Editing a nanobody against Sm D2

The target is small nuclear ribonucleoprotein Sm D2 from Lotharella.

Target sequence: MDDNNSKFGSGPFILLKKSLTASAKIYVLTNDHHKFTGYLRSFDKHCNLIIENVTEIWHEKKKNNKKIITKEKYSPIIFLRGDTIIIVSKFHAN

Starting nanobody, numbered sequentially like the target: QVQLVESGGGSVQAGGSLRLSCAASGRTSSIKAMAWFRQAPGKERENVAVIADSGGTTYYAESVKGRFTISRDNAKNTVYLQMNSLKPEDTAVYYCAAPSYPIRSLTEPSDYDYWGQGTQVTVSS

Computed backbone of the complex, before any changes:
């Protein structure tokens, strides 16, 4: 699946190169539906990422409570495995 | 399975230097990062430094930046922590750690699965 997606133009590899050079903030969604925003420090050919000053956001639904709880965690530096990544984009803050 | 063994701890006067080593053995080819943590009496274990990406990326806690240097000898599967300009506040048990796959935070102890036994560093005035 990942190999076929690289054929359609919008790859995280091009964005990763630009983001590293520009020290730009990026957004990452992983397959467990966690969302990460931070500054890219490095990446490799497998799209593994090292990201700095990261805010991680995800949602939990408790069985006894039908409300969705939003969780947030700050990490100074993280490693994200490339095969867990669904999307990488520029972060657009306001 | 990964096993980690620290060495190089000891006692030193303030302003002195020590070099810690962490030798990794077992299935080390999947390790993408290694870190040093420390725990002083009555405090929680805290990150000191991280080395990732085969030594290309490093991170330091603010309290040690400029004084400590983490490095890696990939041929020996060994990570080092060079500690210079030591202060009494650096007194702690120092642990090396490695995460299992998948990993997330490189500075949170709960994201590391493999730990050494720890080595005591004592810095006297």
């Amino acid at each position: 699946m990942d190999d076929n997606n690289s054929k359609f133009g919008s790859g995280p590899f091009i964005l990763l190169k630009k983001s590293l050079t520009a020290s730009a903030k990026i957004y990452v969604l992983t397959n467990d539906h966690h969302k990460f925003t931070g500054y890219l420090r490095s990446f490799d050919k497998h799209c593994n990422l090292i990201i700095e000053n990261v805010t991680e956001i995800w949602h939990e639904k408790k069985k006894n409570n039908k409300k969705i709880i939003t969780k947030e965690k700050y990490s100074p530096i993280i490693f994200l495995r490339g095969d867990t990544i669904i999307i990488v984009s520029k972060f657009h803050a306001n | 399975q990964v096993q980690l063994v620290e060495s190089g701890g000891g006692s030193v006067q303030a302003g002195g230097s020590l070099r810690l080593s962490c030798a990794a053995s077992g299935r080390t080819s999947s390790i993408k990062a290694m870190a040093w943590f420390r725990q002083a009496p009555g405090k929680e274990r805290e990150n000191v430094a991280v080395i990732a990406d085969s030594g290309g990326t490093t991170y330091y806690a603010e309290s040690v930046k400029g004084r400590f240097t983490i490095s890696r000898d990939n041929a020996k599967n060994t990570v080092y922590l060079q500690m210079n300009s030591l202060k009494p506040e650096d007194t702690a048990v120092y642990y090396c750690a490695a995460p299992s796959y998948p990993i997330r935070s490189l500075t949170e102890p709960s994201d590391y699965d493999y730990w050494g036994q720890g080595t005591q560093v004592t810095v006297s005035s």

All structures and binding effects here are computed predictions; none come from measurements.

Q: Is the S105F variant predicted to improve on the parent, the best design so far?

A: No, it is a large step backward. The binder's Ser105, in CDR3, only grazes target Lys73, Ser75, Ile77 and Ile78. With phenylalanine there, no reliable pose emerges. The ring may need more room than this spot offers.

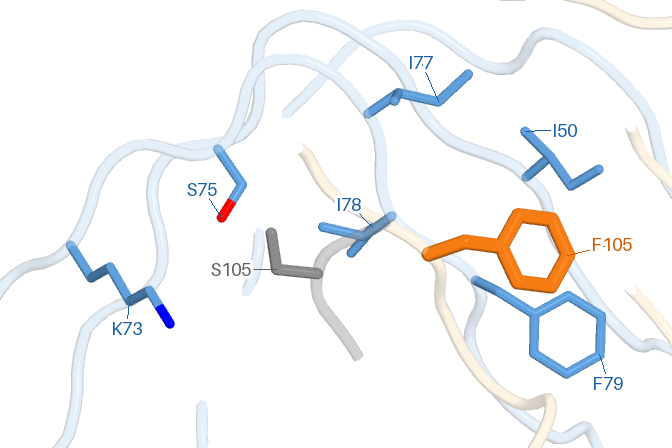
S105F, overlaid on the parent's pose near target Lys73, Ser75, Ile77 and Ile78, with the old side chain gray, the new one orange and target residues blue. Here and below, any dashes link polar atoms that lie close in one sampled model; a bond that most other predictions lack is treated as absent in the text.

Q: If the parent acquires R104K, S105E and L106F in CDR3, which way would predicted binding move?

A: Sharply downward. The parent's Arg104 forms salt bridges with target Asp32 and Glu56 and rests on Phe36, while its Leu106 packs against target Ile77, Ile78 and Phe79. Both hydrogen-bond to the target backbone, as a paired strand would. The variant has no dependable pose, and the edits cannot be judged separately.

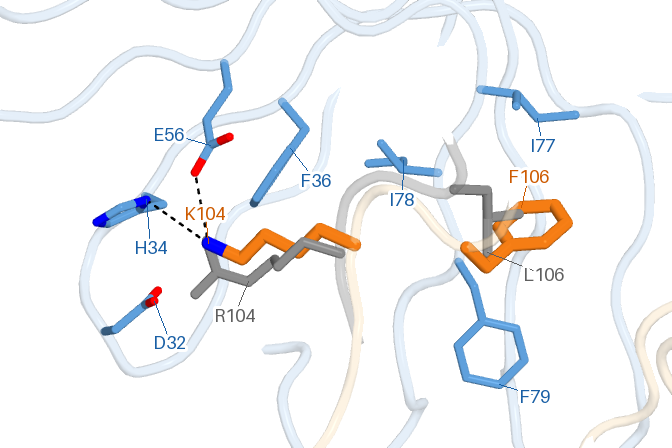
R104K and L106F beside target Asp32, Glu56, Ile77 and Phe79.

Q: R104Y: good idea or bad idea for binding?

A: Bad idea; predicted binding drops, and the pose becomes uncertain. Tyrosine cannot form arginine's salt bridges with target Asp32 and Glu56, and its rigid ring may fit poorly where a flexible chain lay against Phe36.

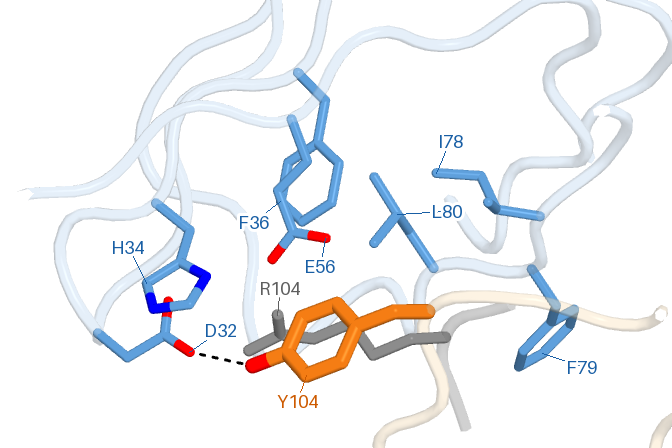
R104Y near target Asp32, Phe36 and Glu56.

Q: Would T57V with Y101M be a gain or a loss for binding?

A: A predicted loss. The parent's Thr57, in CDR2, touches target Arg41 and Ile50 and hydrogen-bonds to Ser42. Its Tyr101, in CDR3, lies against target Phe79 and Arg81. The edits remove a hydroxyl and an aromatic ring, but without a trustworthy pose it is unclear which matters.

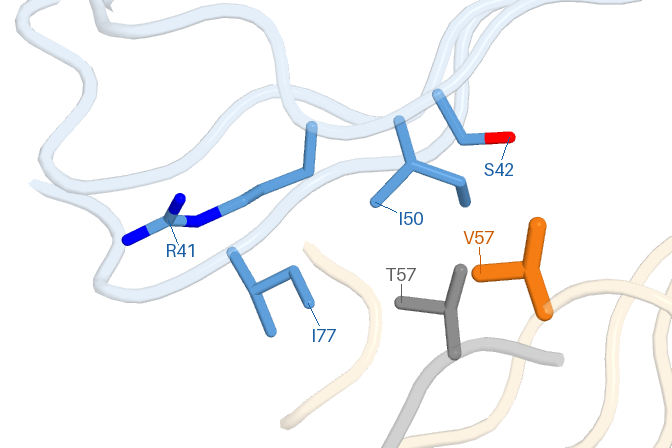
T57V near target Arg41, Ser42 and Ile50.

Q: Are D53T, R104D and E108D together predicted to improve on the parent?

A: No, they are a major setback, with no convincing pose. Binder Asp53 and Glu108 hardly reach the target. The likelier cause is the charge reversal at 104, which would face target Asp32 and Glu56 with another acid.

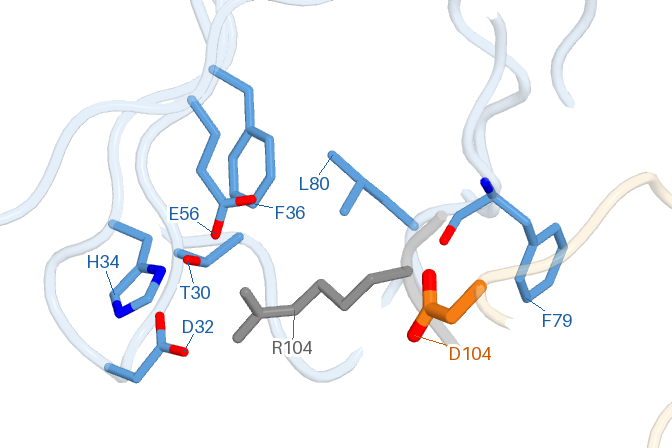
R104D near target Asp32, His34 and Glu56.

Q: If the parent acquires S54I, which way would predicted binding move?

A: Sharply upward. Binder Ser54, in CDR2, has no stable contact with the target. Isoleucine there packs against target Ser42, Phe43, Asp44, Asn48, Leu49, Ile50 and Phe79, with a backbone hydrogen bond to Ser42. It appears to fill a partly hydrophobic hollow that serine leaves empty. This variant becomes the parent.

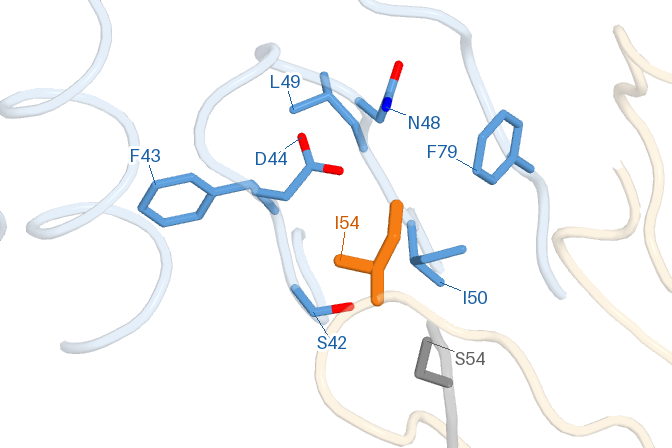
S54I among target Ser42, Phe43, Asn48, Ile50 and Phe79, with the old binder overlaid on the new pose.

Q: I54M, T57Y and Y101W: good idea or bad idea?

A: Bad idea; modelled binding falls. Binder Met54 keeps most of isoleucine's contacts but loses target Asp44. Tyr57 trades its hydrogen bond to target Ser42 for one to Glu52, and Trp101 lacks tyrosine's bond to target Arg81. Binder Thr58 also lets go of target Arg41, and Leu106 of Ile78. The larger residues may shift the fit, offsetting new contacts with target Ile77.

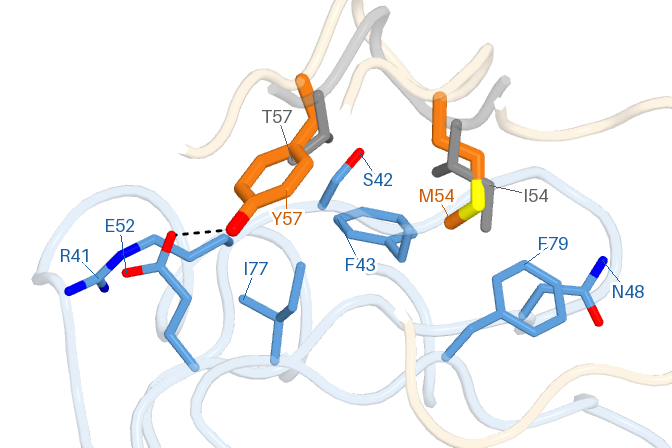
I54M and T57Y near target Arg41, Ser42, Glu52 and Ile77.

Q: Would A52P, in CDR2, be a gain or a loss?

A: A predicted loss. Proline presses on target Ile50, which alanine only brushes. However, binder Ile54 stops packing against target Ser42 and Phe79, and Thr57 loses its hydrogen bond to Ser42. Proline's constrained backbone probably bends the loop away from better contacts.

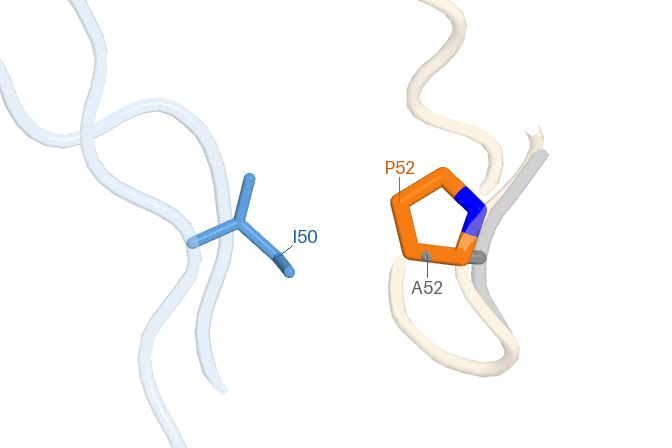
A52P beside target Ile50.

Q: Is the variant with K32F, T58S and L106F predicted to beat the parent?

A: No, it falls far behind. Binder position 32, in CDR1, still meets target Phe79, and position 58 keeps its backbone bond to Arg41. Binder Phe106 gains target Ile50 but loses Ile78. The ring may sit less well than leucine, though these modest changes do not fully explain the drop.

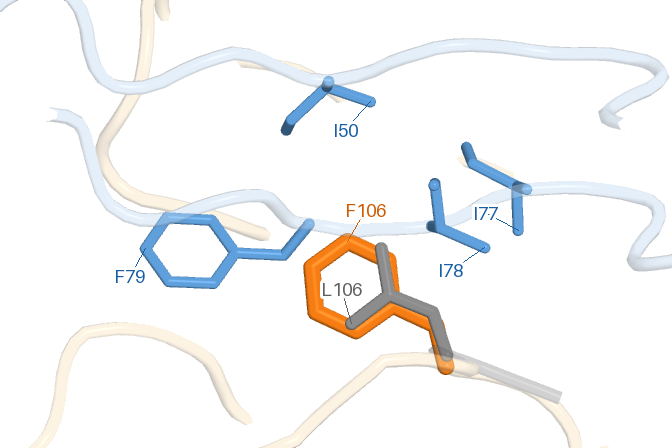
L106F among target Ile50, Ile77, Ile78 and Phe79.

Q: With Y101W, P102A and R104L, which way would predicted binding move?

A: Probably nowhere, and the parent stays. Binder Trp101 keeps only its packing on target Arg81, and Ala102 loses proline's contact with that residue. Leu104 gives up the salt bridges and a hydrogen bond to target His34, but keeps the backbone bond to Phe79 and packs against Phe36, Ile78 and Leu80. Hydrophobic packing may make up for the lost charge pairing.

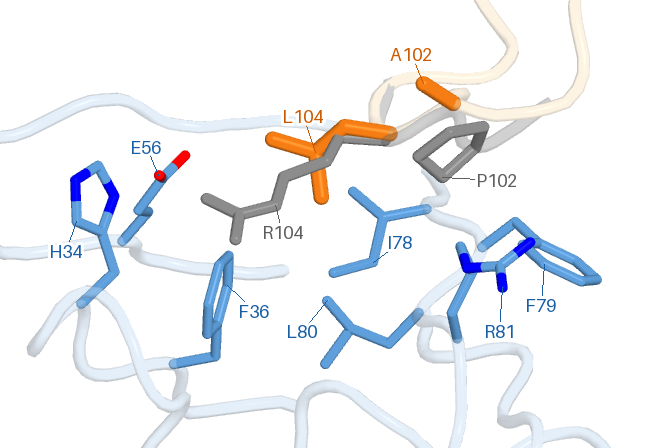
R104L and P102A near target Phe36, Ile78, Leu80 and Arg81.

Q: K32I, Y101M and I103A: good idea or bad idea?

A: Good idea; predicted affinity rises, and all three edits are carried forward. Binder Ile32 meets target Phe79 as lysine did, but without a charge, which may suit that aromatic surface. Met101 touches only target Arg81, Ala103 draws back from Phe79, and binder Ala52 settles onto target Ile50. Relief of crowding around Phe79 is plausible, but no edit can be credited alone.

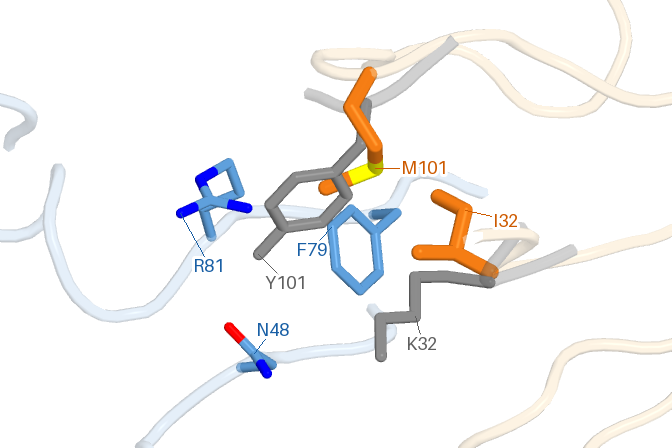
Y101M and K32I near target Asn48, Phe79 and Arg81.

Q: Would I32L, A103T and S105P be a gain or a loss?

A: A large predicted loss, which the contacts explain poorly. The edited residues touch the target much as before, while binder Met101 leaves target Arg81 and Pro102 reaches Phe79. Proline at 105 might strain the stretch that pairs with the target backbone.

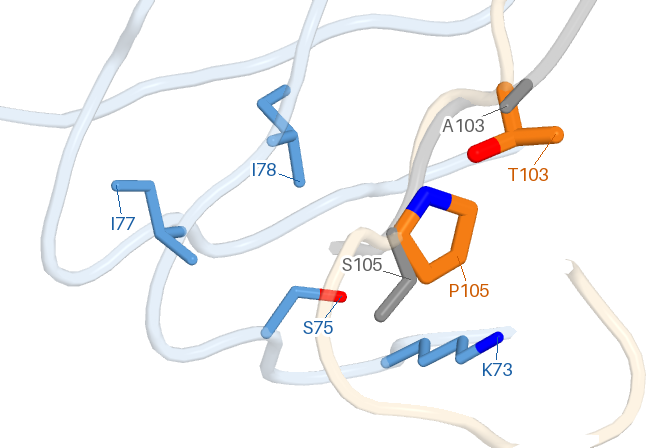
S105P and A103T near target Lys73, Ser75, Ile77 and Ile78.

Q: Are I32F, T57A and L106F predicted to improve on the parent?

A: No, they are much worse and leave the pose unresolved. Alanine at binder position 57 cannot keep threonine's hydrogen bond to target Ser42. Rings at 32 and 106 may also crowd target Phe79; the same pair appeared in a heavy predicted loss in trial 9.

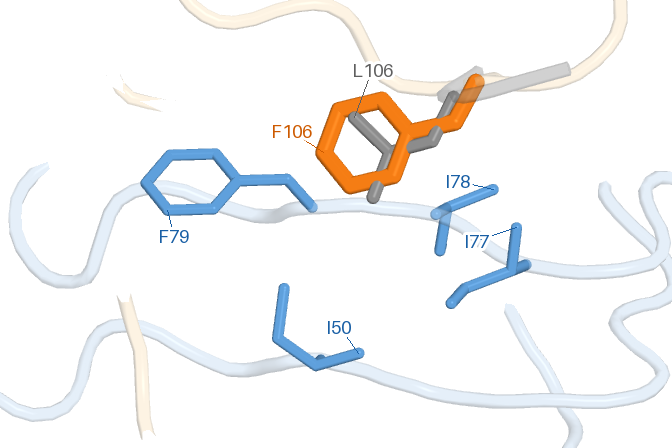
L106F near target Ile77, Ile78 and Phe79.

Q: If the parent acquires I54W, S105W and L106V, where would predicted binding go?

A: Steeply down, with no credible pose. Tryptophan may be too big both for Ile54's hollow by target Phe43 and Ile50 and for Ser105's spot. Valine also shortens the binder's reach toward target Ile78 and Phe79. Any of these could contribute.

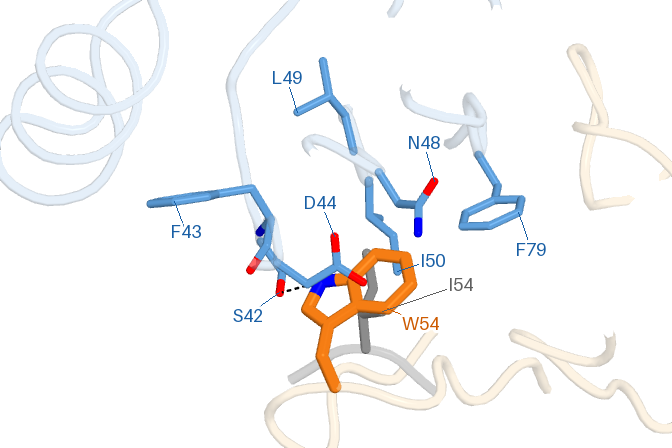
I54W among target Ser42, Phe43, Asn48 and Ile50.

Q: T57S, Y59T and S105G: good idea or bad idea?

A: Bad idea; computed binding drops greatly. Binder Ser57 keeps the hydrogen bond to target Ser42 but no longer packs on Arg41. In CDR2, Thr59 reaches only target Ile77, whereas tyrosine also covered Pro76. Binder Thr58 loses its bond to target Arg41, and Leu106 its packing on Phe79. Smaller side chains seem to thin the interface, and Gly105 may loosen CDR3.

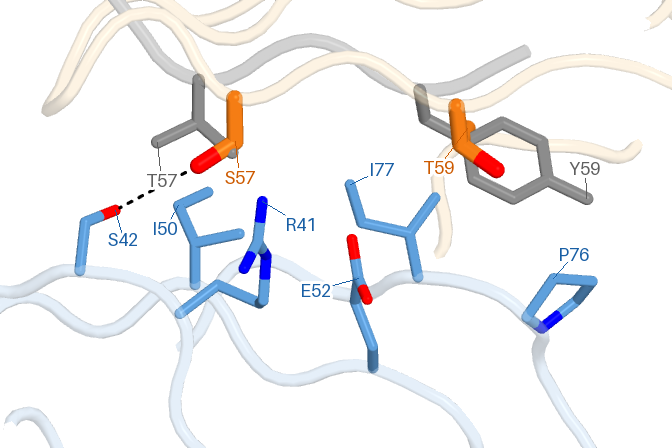
T57S and Y59T near target Arg41, Ser42, Pro76 and Ile77.

Q: Would I54D, Y59L and R104G be a gain or a loss?

A: A severe predicted loss, without a reliable pose. Aspartate at binder position 54 would put a charge into a partly hydrophobic site beside target Asp44. Leu59 removes the ring covering target Pro76, and Gly104 offers neither salt bridges nor side-chain packing. Their separate costs are unknown.

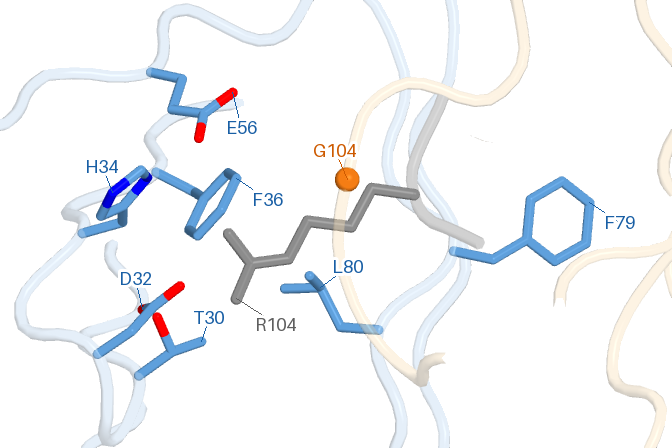
R104G near target Asp32, Phe36, Glu56 and Leu80.

Q: Is T57V with D111E predicted to improve on the parent?

A: Yes, and this variant becomes the parent. Binder Val57 gives up the hydrogen bond to target Ser42 but keeps Arg41 and adds Ile50, a good match for a nonpolar side chain. Binder Thr58 and Arg104 lose hydrogen bonds to target Arg41 and His34, respectively. CDR3 position 111 makes no lasting target contact either way, so valine is the likelier contributor, though not isolated. T57V and Y101M fared worse together in trial 4, before Ile54 was present, so their effect seems to depend on context.

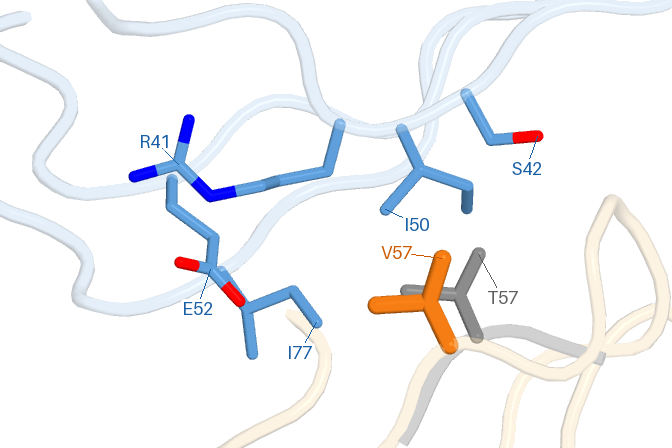
T57V beside target Arg41, Ser42 and Ile50.

Q: With I32S, R104S and S105G, which way would predicted binding move?

A: Far downward. Binder Ser32 still touches target Phe79, Gly105 remains peripheral, and Pro102 gains target Arg81. Ser104 keeps only its backbone bond to Phe79, losing the salt bridges and the packing on target Phe36 and Leu80. Unlike leucine, serine supplies nothing in their place, which may explain much of the drop.

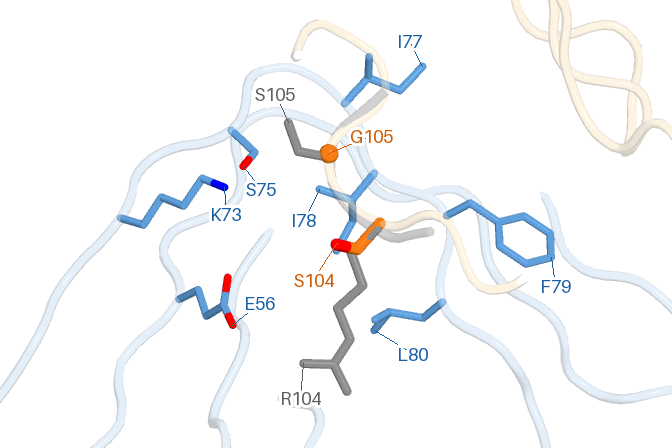
R104S and S105G near target Glu56, Ile78, Phe79 and Leu80.

Q: Y59K and L106I: good idea or bad idea?

A: Bad idea; expected binding falls sharply. Binder Lys59 gains a salt bridge with target Glu52 but leaves Pro76. Ile106 holds on to target Ile77 yet loses Ile78 and Phe79, perhaps because it branches closer to the backbone than leucine. The new charge pair apparently cannot repay the lost packing.

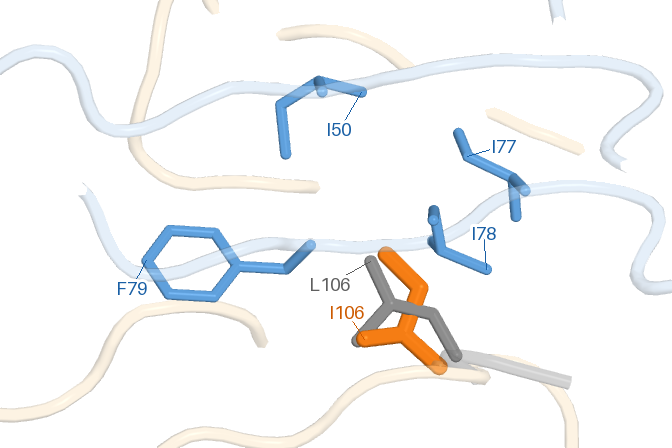
L106I near target Ile77, Ile78 and Phe79.

The best design overall comes from trial 17 and carries K32I, S54I, T57V, Y101M, I103A and D111E. It is predicted to bind far better than the starting nanobody, with a confidently modelled interface.

Final sequence: QVQLVESGGGSVQAGGSLRLSCAASGRTSSIIAMAWFRQAPGKERENVAVIADIGGVTYYAESVKGRFTISRDNAKNTVYLQMNSLKPEDTAVYYCAAPSMPARSLTEPSEYDYWGQGTQVTVSS

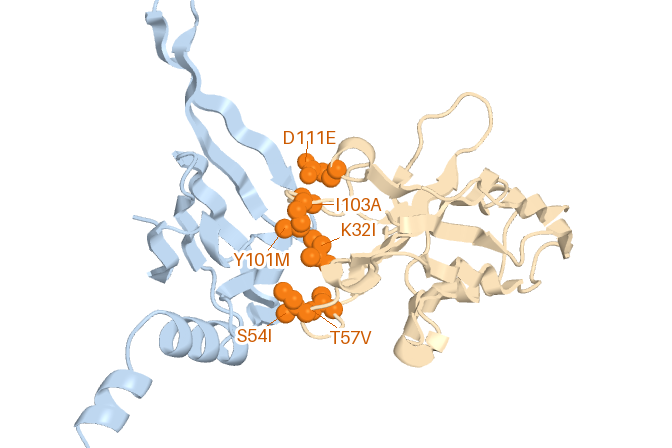
The final complex, with the target pale blue, the binder pale orange and side chains that differ from the start as orange spheres.

The predictions favor two main anchors. In CDR2, isoleucine at binder position 54 fills the site around target Phe43, Asn48 and Ile50, the clearest gain from a single edit. Beside it, the favored residues are alanine at 52, valine at 57 and tyrosine at 59, the last covering target Pro76 and Ile77.

In CDR3, binder positions 104 and 106 pair with the target backbone at Phe79 and Ile77. Position 104 suits arginine, which both packs and reaches target Asp32 and Glu56, although leucine is tolerated in one combination. Position 106 suits leucine, and 105 is best left as serine. Around target Phe79 and Arg81, the predictions favor binder Ile32, Met101 and Ala103 as a set.

They disfavor proline at binder position 52, phenylalanine at 105 and tyrosine at 104. Judging from combined edits, they also argue against acidic or very bulky residues at 54, small or acidic ones at 104, and replacing Tyr59 or Leu106.